Substitutions in a minibinder against a putative Pseudomonas dolichol-phosphate mannosyltransferase

The target, a putative dolichol-phosphate mannosyltransferase from Pseudomonas, or possibly one domain of it: MTTPTFLSVVIPAKNEADNLPSLIKEICTALDGERYEILVVDDGSTDDTLKVLTHLKDSGLTVLRILRHEQSLGQSTSVYHAALAANGTWLANPGR

The starting design, a minibinder of 86 residues: MKSSLEQVEEVFQELIELAKDYPSAREKLIKQLEEFEGASEELAEKMLDALQSILESVRREPRLAKVASVLIRIFYRQYKKELEEQ

Predicted structure:
């Protein structure tokens, strides 16, 4: 039997405080019943992005993992770093 | 010779077919393709690497079709903002 693989959803985020709660909820609803994690890379945000993510995790969203860049390194680098940290199968990885 | 917009359309058509067992996800992908029909070649070009990576992930794991539209929207928003700041 092939065990269903653990899924990793990668979200590069910079200054997305207003959008992240609804995006994460949409992912959680779509993957209900699956084994998964959500990796959000806070890529040097200057708004409330980190505060919003931290609140979501502290309120019990255990699938959420937060990776932080103290300064913006860009979307491609954020995806690459998330790919290295991912525990599951899936990644919007350009293959390097 | 295919334009970037034509290549984007091809990626969406395959994603839409791969999402056939997930009607809500399929519908969202169809609506997103309609948005790309109005997009510039420059935005389409920036999106192609991400779209190809998402397509490859869904080919390997069809369950990811359920979140493909969300991921595409994230990249679309970020690249569009990047282009507006140039």
């Amino acid at each position: 039997m092939t065990t269903p693989t653990f899924l990793s959803v990668v979200i590069p985020a910079k200054n997305e405080a207003d959008n992240l709660p609804s995006l994460i909820k949409e992912i959680c609803t779509a993957l209900d019943g699956e084994r998964y994690e959500i990796l959000v890379v806070d890529d040097g945000s200057t708004d409330d992005t980190l505060k919003v993510l931290t609140h979501l995790k502290d309120s019990g969203l255990t699938v959420l993992r937060i990776l932080r860049h103290e300064q913006s390194l860009g979307q491609s680098t954020s995806v690459y770093h998330a790919a290295l940290a991912a525990n599951g199968t899936w990644l919007a990885n350009p293959g390097r | 010779m295919k334009s970037s917009l034509e290549q984007v359309e091809e990626v969406f058509q395959e994603l839409i077919e791969l999402a056939k067992d997930y009607p809500s996800a399929r519908e969202k992908l169809i609506k997103q393709l309609e948005e790309f029909e109005g997009a510039s070649e420059e935005l389409a070009e920036k999106m192609l690497d991400a779209l190809q990576s998402i397509l490859e992930s869904v080919r390997r794991e069809p369950r990811l079709a359920k979140v493909a539209s969300v991921l595409i929207r994230i990249f679309y928003r970020q690249y569009k903002k990047e282009l507006e700041e140039q």

In the starting model, the binder met the target mainly through its fourth helix. Binder L64, V67, V70, L71 and I74 lay against a largely hydrophobic surface formed by target strand residues L7, V9 and W90 and helix residues L23, I27 and L31. Along its edge, binder R63 and K66 formed salt bridges with target E34, and binder R73 with target E26. At one end, binder E61 and R63 hydrogen-bonded to target T5; at the other, binder F75, R77, Q78 and Y79 reached the region of target P12, N19 and Q75.

All structures here were computed, and every verdict on binding came from a prediction, not a measurement. Each variant was made from the best design so far and compared with it, and all substitutions were in the binder.

Variant 1. K66L and R73K together lowered predicted affinity. Binder K66 had formed a salt bridge with target E34, whereas leucine, which has no charge, rested against target L31. Lysine at binder position 73 kept the salt bridge to target E26 and added contact with target L23. Binder S57 and L64 also moved from target W90 to L91. The lost charge pair was a plausible cause of the decline, although neither substitution was tested alone. The starting design was kept.

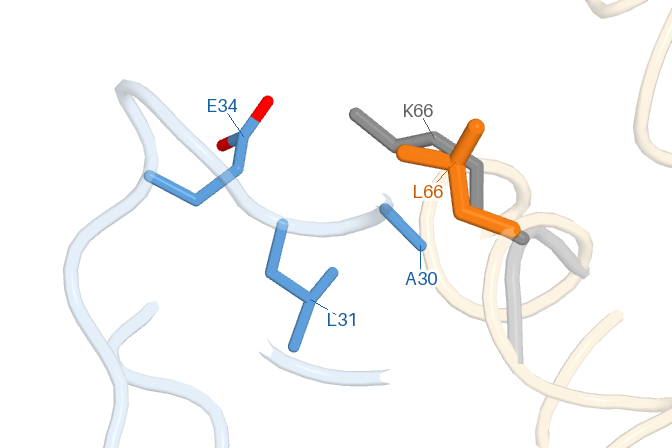
K66L beside target A30, L31 and E34, with the old side chain in gray, the new one in orange and target residues in blue. These views use one predicted model apiece and draw its polar contacts as dashes; the text counts only contacts that most of the models share.

Variant 2. With S53N, predicted affinity stayed about level. Binder S53, in the third helix, had only grazed target A92. The longer asparagine reached target N93 and hydrogen-bonded to its backbone, and binder Q78 gained a hydrogen bond to target E16. Polar bonds at the rim of an interface may do little more than replace bonds to water, which could explain the lack of benefit. The substitution was not retained.

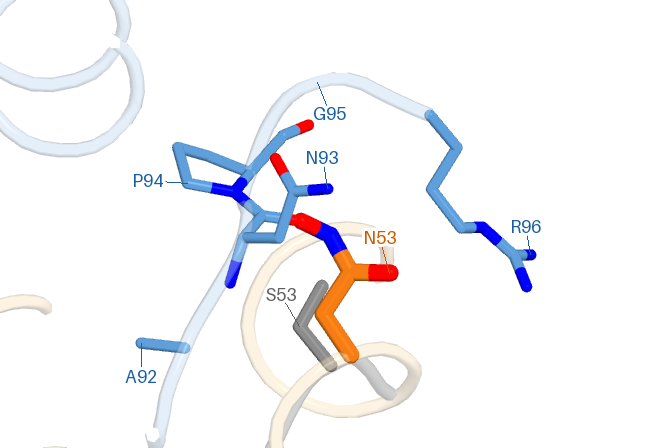
S53N beside the target loop from A92 to R96.

Variant 3. Predicted affinity fell with R63H. The arginine had hydrogen-bonded to the backbone of target T5, lain against target L7 and formed a salt bridge with target E34. Histidine, shorter and mostly uncharged at neutral pH, reached only E34, with a hydrogen bond in place of the salt bridge. Binder K66 lost its own salt bridge to that glutamate, and binder E61 came away from target L7. This end of the interface appeared to have loosened as a whole, and R63 stayed.

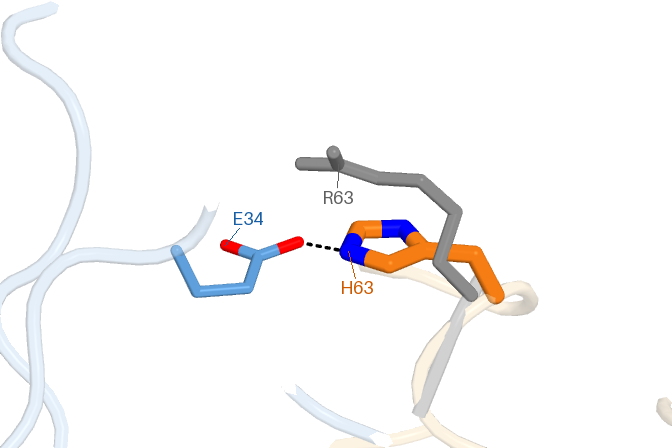
R63H near target E34, with the old binder laid onto the new pose.

Variant 4. S53L made no appreciable difference to predicted affinity. Where serine had scarcely met the target, leucine lay against target A92, N93 and P94. Meanwhile, binder S57 and L64 lost contact with target W90, and binder E61 lost its hydrogen bond to target T5. Gains and losses may have offset each other, but with asparagine also neutral, position 53 seemed to have little influence. Serine remained.

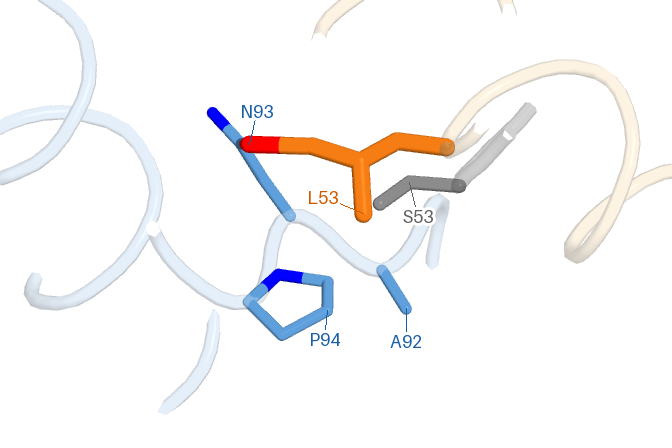
S53L with target A92, N93 and P94.

Variant 5. The pair E61M and V70Q brought predicted affinity down. Binder E61, in the loop before the fourth helix, had hydrogen-bonded to target T5 and touched L7; methionine lay against target T5 and T89 without that bond. Binder V70 had sat against target E26 and I27, but the polar glutamine only brushed target A30. The binder shifted on the target, with R63 losing its hold on target T5 and L7, and R73 its salt bridge to target E26. Since the E61 hydrogen bond had vanished harmlessly in variant 4, lost hydrophobic packing at position 70 was the likelier cause, though this remained an inference. Both substitutions were dropped.

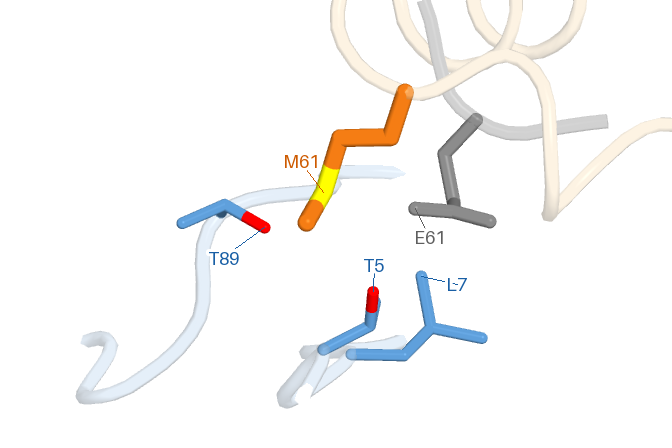
E61M among target T5, L7 and T89.

Variant 6. F75V with Y79A left predicted affinity essentially unchanged. Binder F75 had contacted target P12, Q75 and V79, and binder Y79 had leaned on target Q75. Neither smaller replacement kept a consistent contact with the target. That both aromatic rings could go suggested that their packing contributed little in this design. The starting design remained the best design so far.

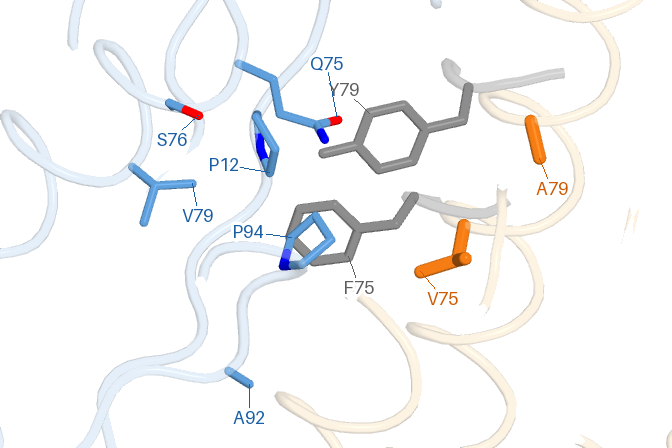
F75V and Y79A, with nearby target residues including P12, Q75 and V79.

Variant 7. Predicted affinity neither rose nor fell appreciably with R60Q and Q78M. Binder R60 had been only marginally in touch with target T89, and glutamine made no lasting contact. At binder position 78, methionine preserved the contact with target Q75 but could not reproduce the glutamine's hydrogen bond to the backbone of target P12. That bond therefore looked dispensable. Neither substitution was carried forward.

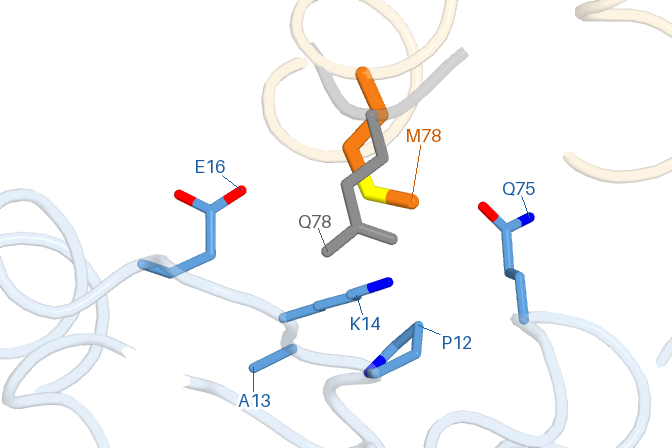
Q78M, with target P12, A13, K14, E16 and Q75.

Variant 8. V70I and I74D raised predicted affinity. Isoleucine at binder position 70 met the same target residues as valine, E26 and I27, with slightly more hydrophobic bulk. Binder I74 had lain against target I11, P12 and L23; aspartate kept only the L23 contact but accepted a hydrogen bond from target N19. Binder I54, S57 and L64 now rested on target L91, and contacts with W90 were lost, a rearrangement also seen in variant 1 and so unlikely to explain the gain alone. A polar partner for N19 may have suited this edge of the hydrophobic surface, but the comparison could not divide the credit. With both substitutions, this became the best design so far.

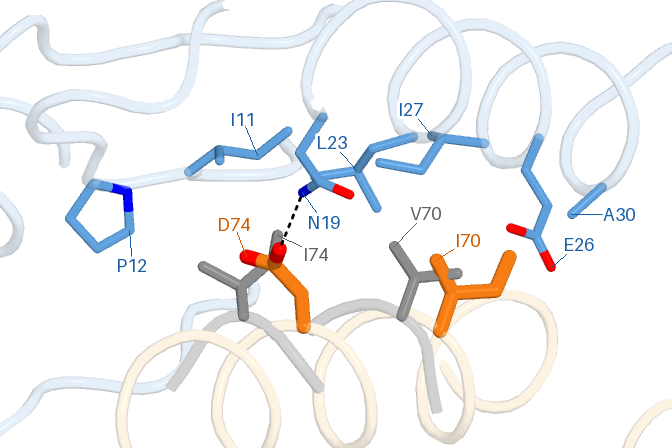
I74D and V70I, with target residues including N19, L23, E26 and I27.

Variant 9. Adding V67I held predicted affinity about where it was. Binder V67 had touched target I27 and L31, and isoleucine extended that reach to target V9 and L91. However, binder I54 left target L91, and binder S57 lost a hydrogen bond it had been making to the backbone of target W90. Extra bulk here may have come at the expense of the fit nearby. The substitution was set aside.

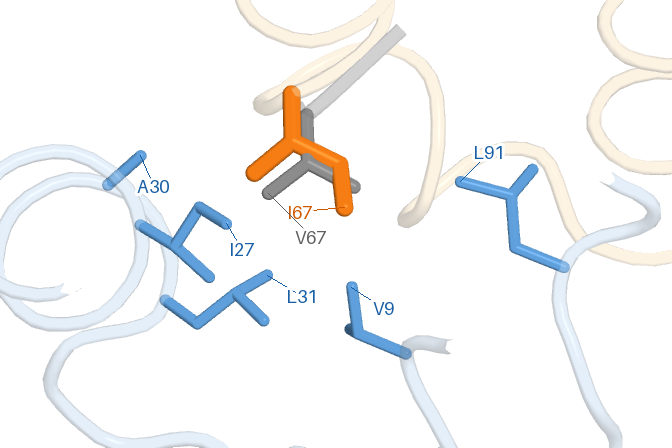
V67I among target V9, I27, A30, L31 and L91.

Variant 10. D49W combined with R73Y produced no clear change in predicted affinity. Binder D49 had been making a salt bridge with target R96; tryptophan instead lay against that arginine and hydrogen-bonded to the backbone of target G95. Tyrosine at binder position 73 gave up the salt bridge to target E26 and found no stable partner, while binder K46 came close to the like charge of target R96. Either these salt bridges mattered little or the tryptophan compensated for them. Neither substitution was kept.

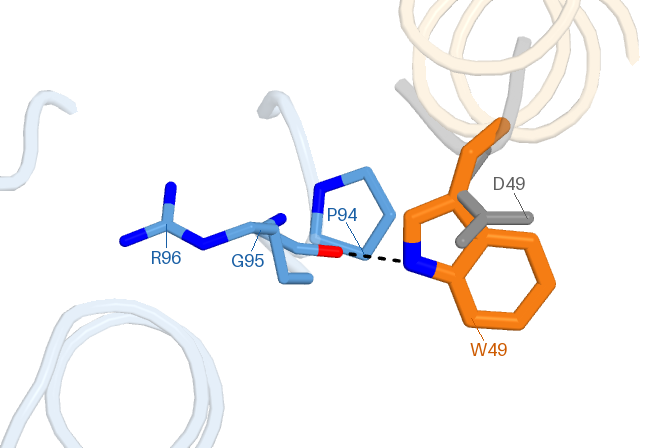
D49W beside target P94, G95 and R96.

Variant 11. D74V caused predicted affinity to fall. Valine still touched target L23 but could not make the aspartate's hydrogen bond to target N19. Binder S57 and L64 returned to target W90, while binder I54 and S57 lost contact with target L91. This single substitution showed that the prediction preferred aspartate to a hydrophobic residue of similar size, probably because of the bond to N19. D74 was retained.

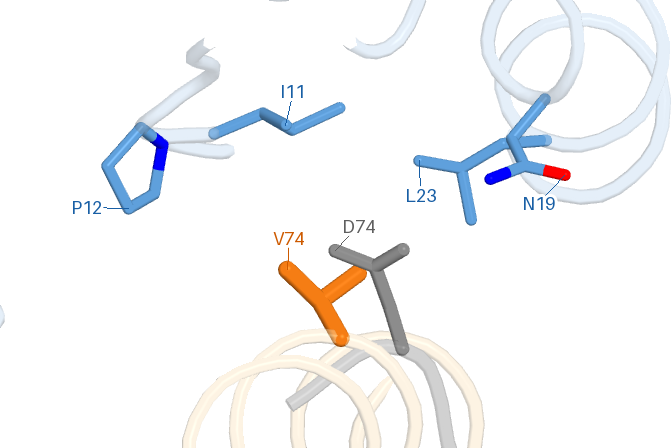
D74V with target I11, P12, N19 and L23.

Variant 12. After R60M and Q78N, predicted affinity was much as before. Binder position 60 remained at the fringe, exchanging a glancing contact with target W90 for one with T89. Asparagine at binder position 78, shorter than glutamine, lost the hydrogen bond to the backbone of target P12 and only skimmed target E16, G95 and R96. Binder D74 picked up a hydrogen bond to target N93. As in variant 7, both positions seemed tolerant, and the best design so far stood.

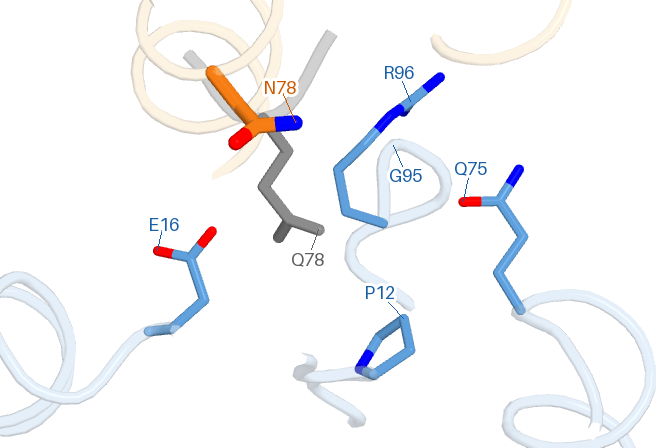
Q78N, with target P12, E16, Q75, G95 and R96.

Variant 13. I70L and Q78K had no evident effect on predicted affinity. Leucine at binder position 70 covered target E26 and I27 as isoleucine had. Lysine at binder position 78 kept the hydrogen bond to the backbone of target P12 and also touched target E16, without forming a salt bridge. Set beside the glutamine of variant 5, this suggested that hydrophobic character at position 70 mattered more than exact branching. The pair was not adopted.

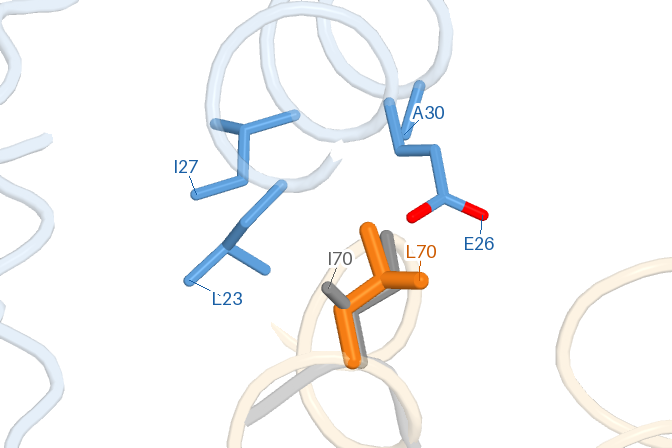
I70L facing target L23, E26, I27 and A30.

Variant 14. Predicted affinity dropped with K46E and D74S. Binder position 46 had no persistent target contact as either lysine or glutamate. Serine at binder position 74 stayed against target L23 but lost the hydrogen bond to target N19, presumably because it was too short. A longer-range effect of the charge reversal could not be excluded, but the result echoed D74V and suggested that polarity alone was not enough at 74. Both substitutions were discarded.

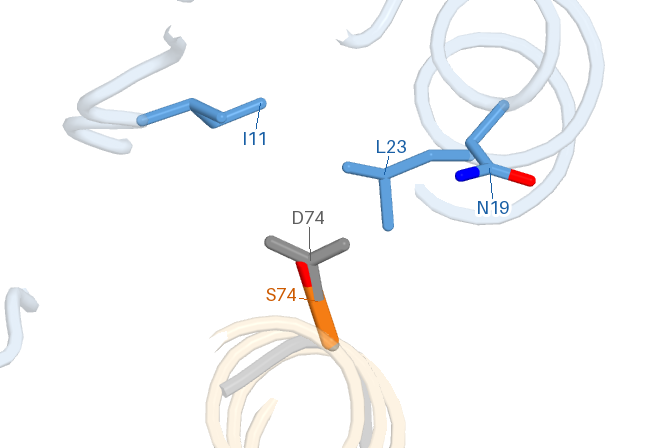
D74S with target I11, N19 and L23.

Variant 15. R63L with L64M kept predicted affinity roughly steady. Binder R63 had hydrogen-bonded to target T5 and formed a salt bridge with target E34; leucine gave up those bonds but still lay against target T5, L7 and E34. Methionine at binder position 64 preserved the contacts with target L7 and L91 and added W90. A positive charge at 63 was therefore not essential in this setting. Leucine may have fared better than the earlier histidine by continuing to cover T5 and L7, though L64M could also have compensated. Neither was taken forward.

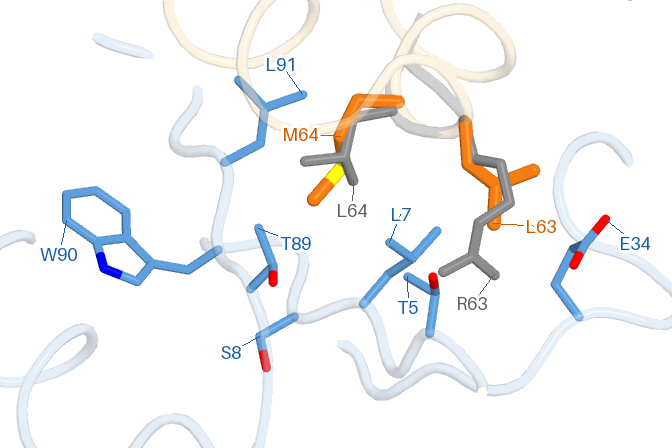
R63L and L64M, with target residues including T5, L7, E34, W90 and L91.

Variant 16. V67A increased predicted affinity. Binder V67 had rested against target I27 and L31, whereas alanine made only faint contact with target L31 and L91. Elsewhere, binder S53 gained a hydrogen bond to the backbone of target A92, binder E61 reached target T89, and binder R63 lay against target T5. The contacts at 67 itself did not explain the gain. Alanine favors helices, and its small size may have let the neighboring residues settle more closely, consistent with the extra contacts of isoleucine having brought no benefit. The substitution was kept.

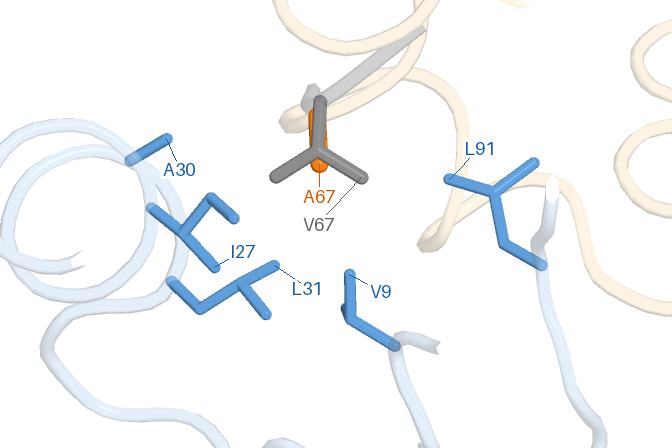
V67A with target V9, I27, A30, L31 and L91.

The overall best design was variant 16, which carried V67A, V70I and I74D. Its predicted affinity was far higher than that of the starting design, and its interface was modelled with confidence.

The final sequence: MKSSLEQVEEVFQELIELAKDYPSAREKLIKQLEEFEGASEELAEKMLDALQSILESVRREPRLAKAASILIRDFYRQYKKELEEQ

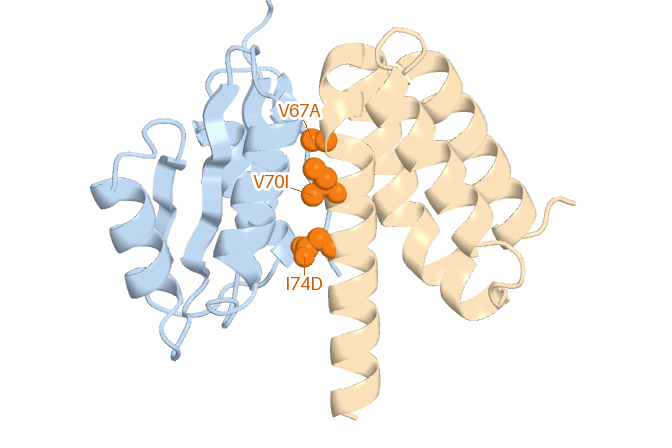
The whole final complex, with the target in pale blue, the binder in pale orange and the side chains that differ from the start as orange spheres.

For this target, the predictions favored a helix with a hydrophobic face and a well-placed polar residue at its edge. In the final model, binder I54, S57, L64 and L71 gathered on target L91, with L64 also covering target L7 and L71 covering target V9; most of these positions were never varied. The clearest preferences were alanine at binder position 67 and aspartate at 74, opposite target N19. Position 70 appeared to need an aliphatic side chain, such as isoleucine or leucine, against target E26 and I27. Near target E34, the predictions supported keeping lysine at 66 and, at 63, a residue able to cover target T5 and L7.

The choices they disfavored were histidine at 63, valine at 74 and, with less certainty because they came in pairs, leucine at 66, glutamine at 70 and serine at 74. Added bulk at 53 or 67 brought no predicted gain, and the substitutions tried at 49, 60, 75, 78 and 79 left predicted affinity about the same, so extra contacts alone were a poor guide to a better design.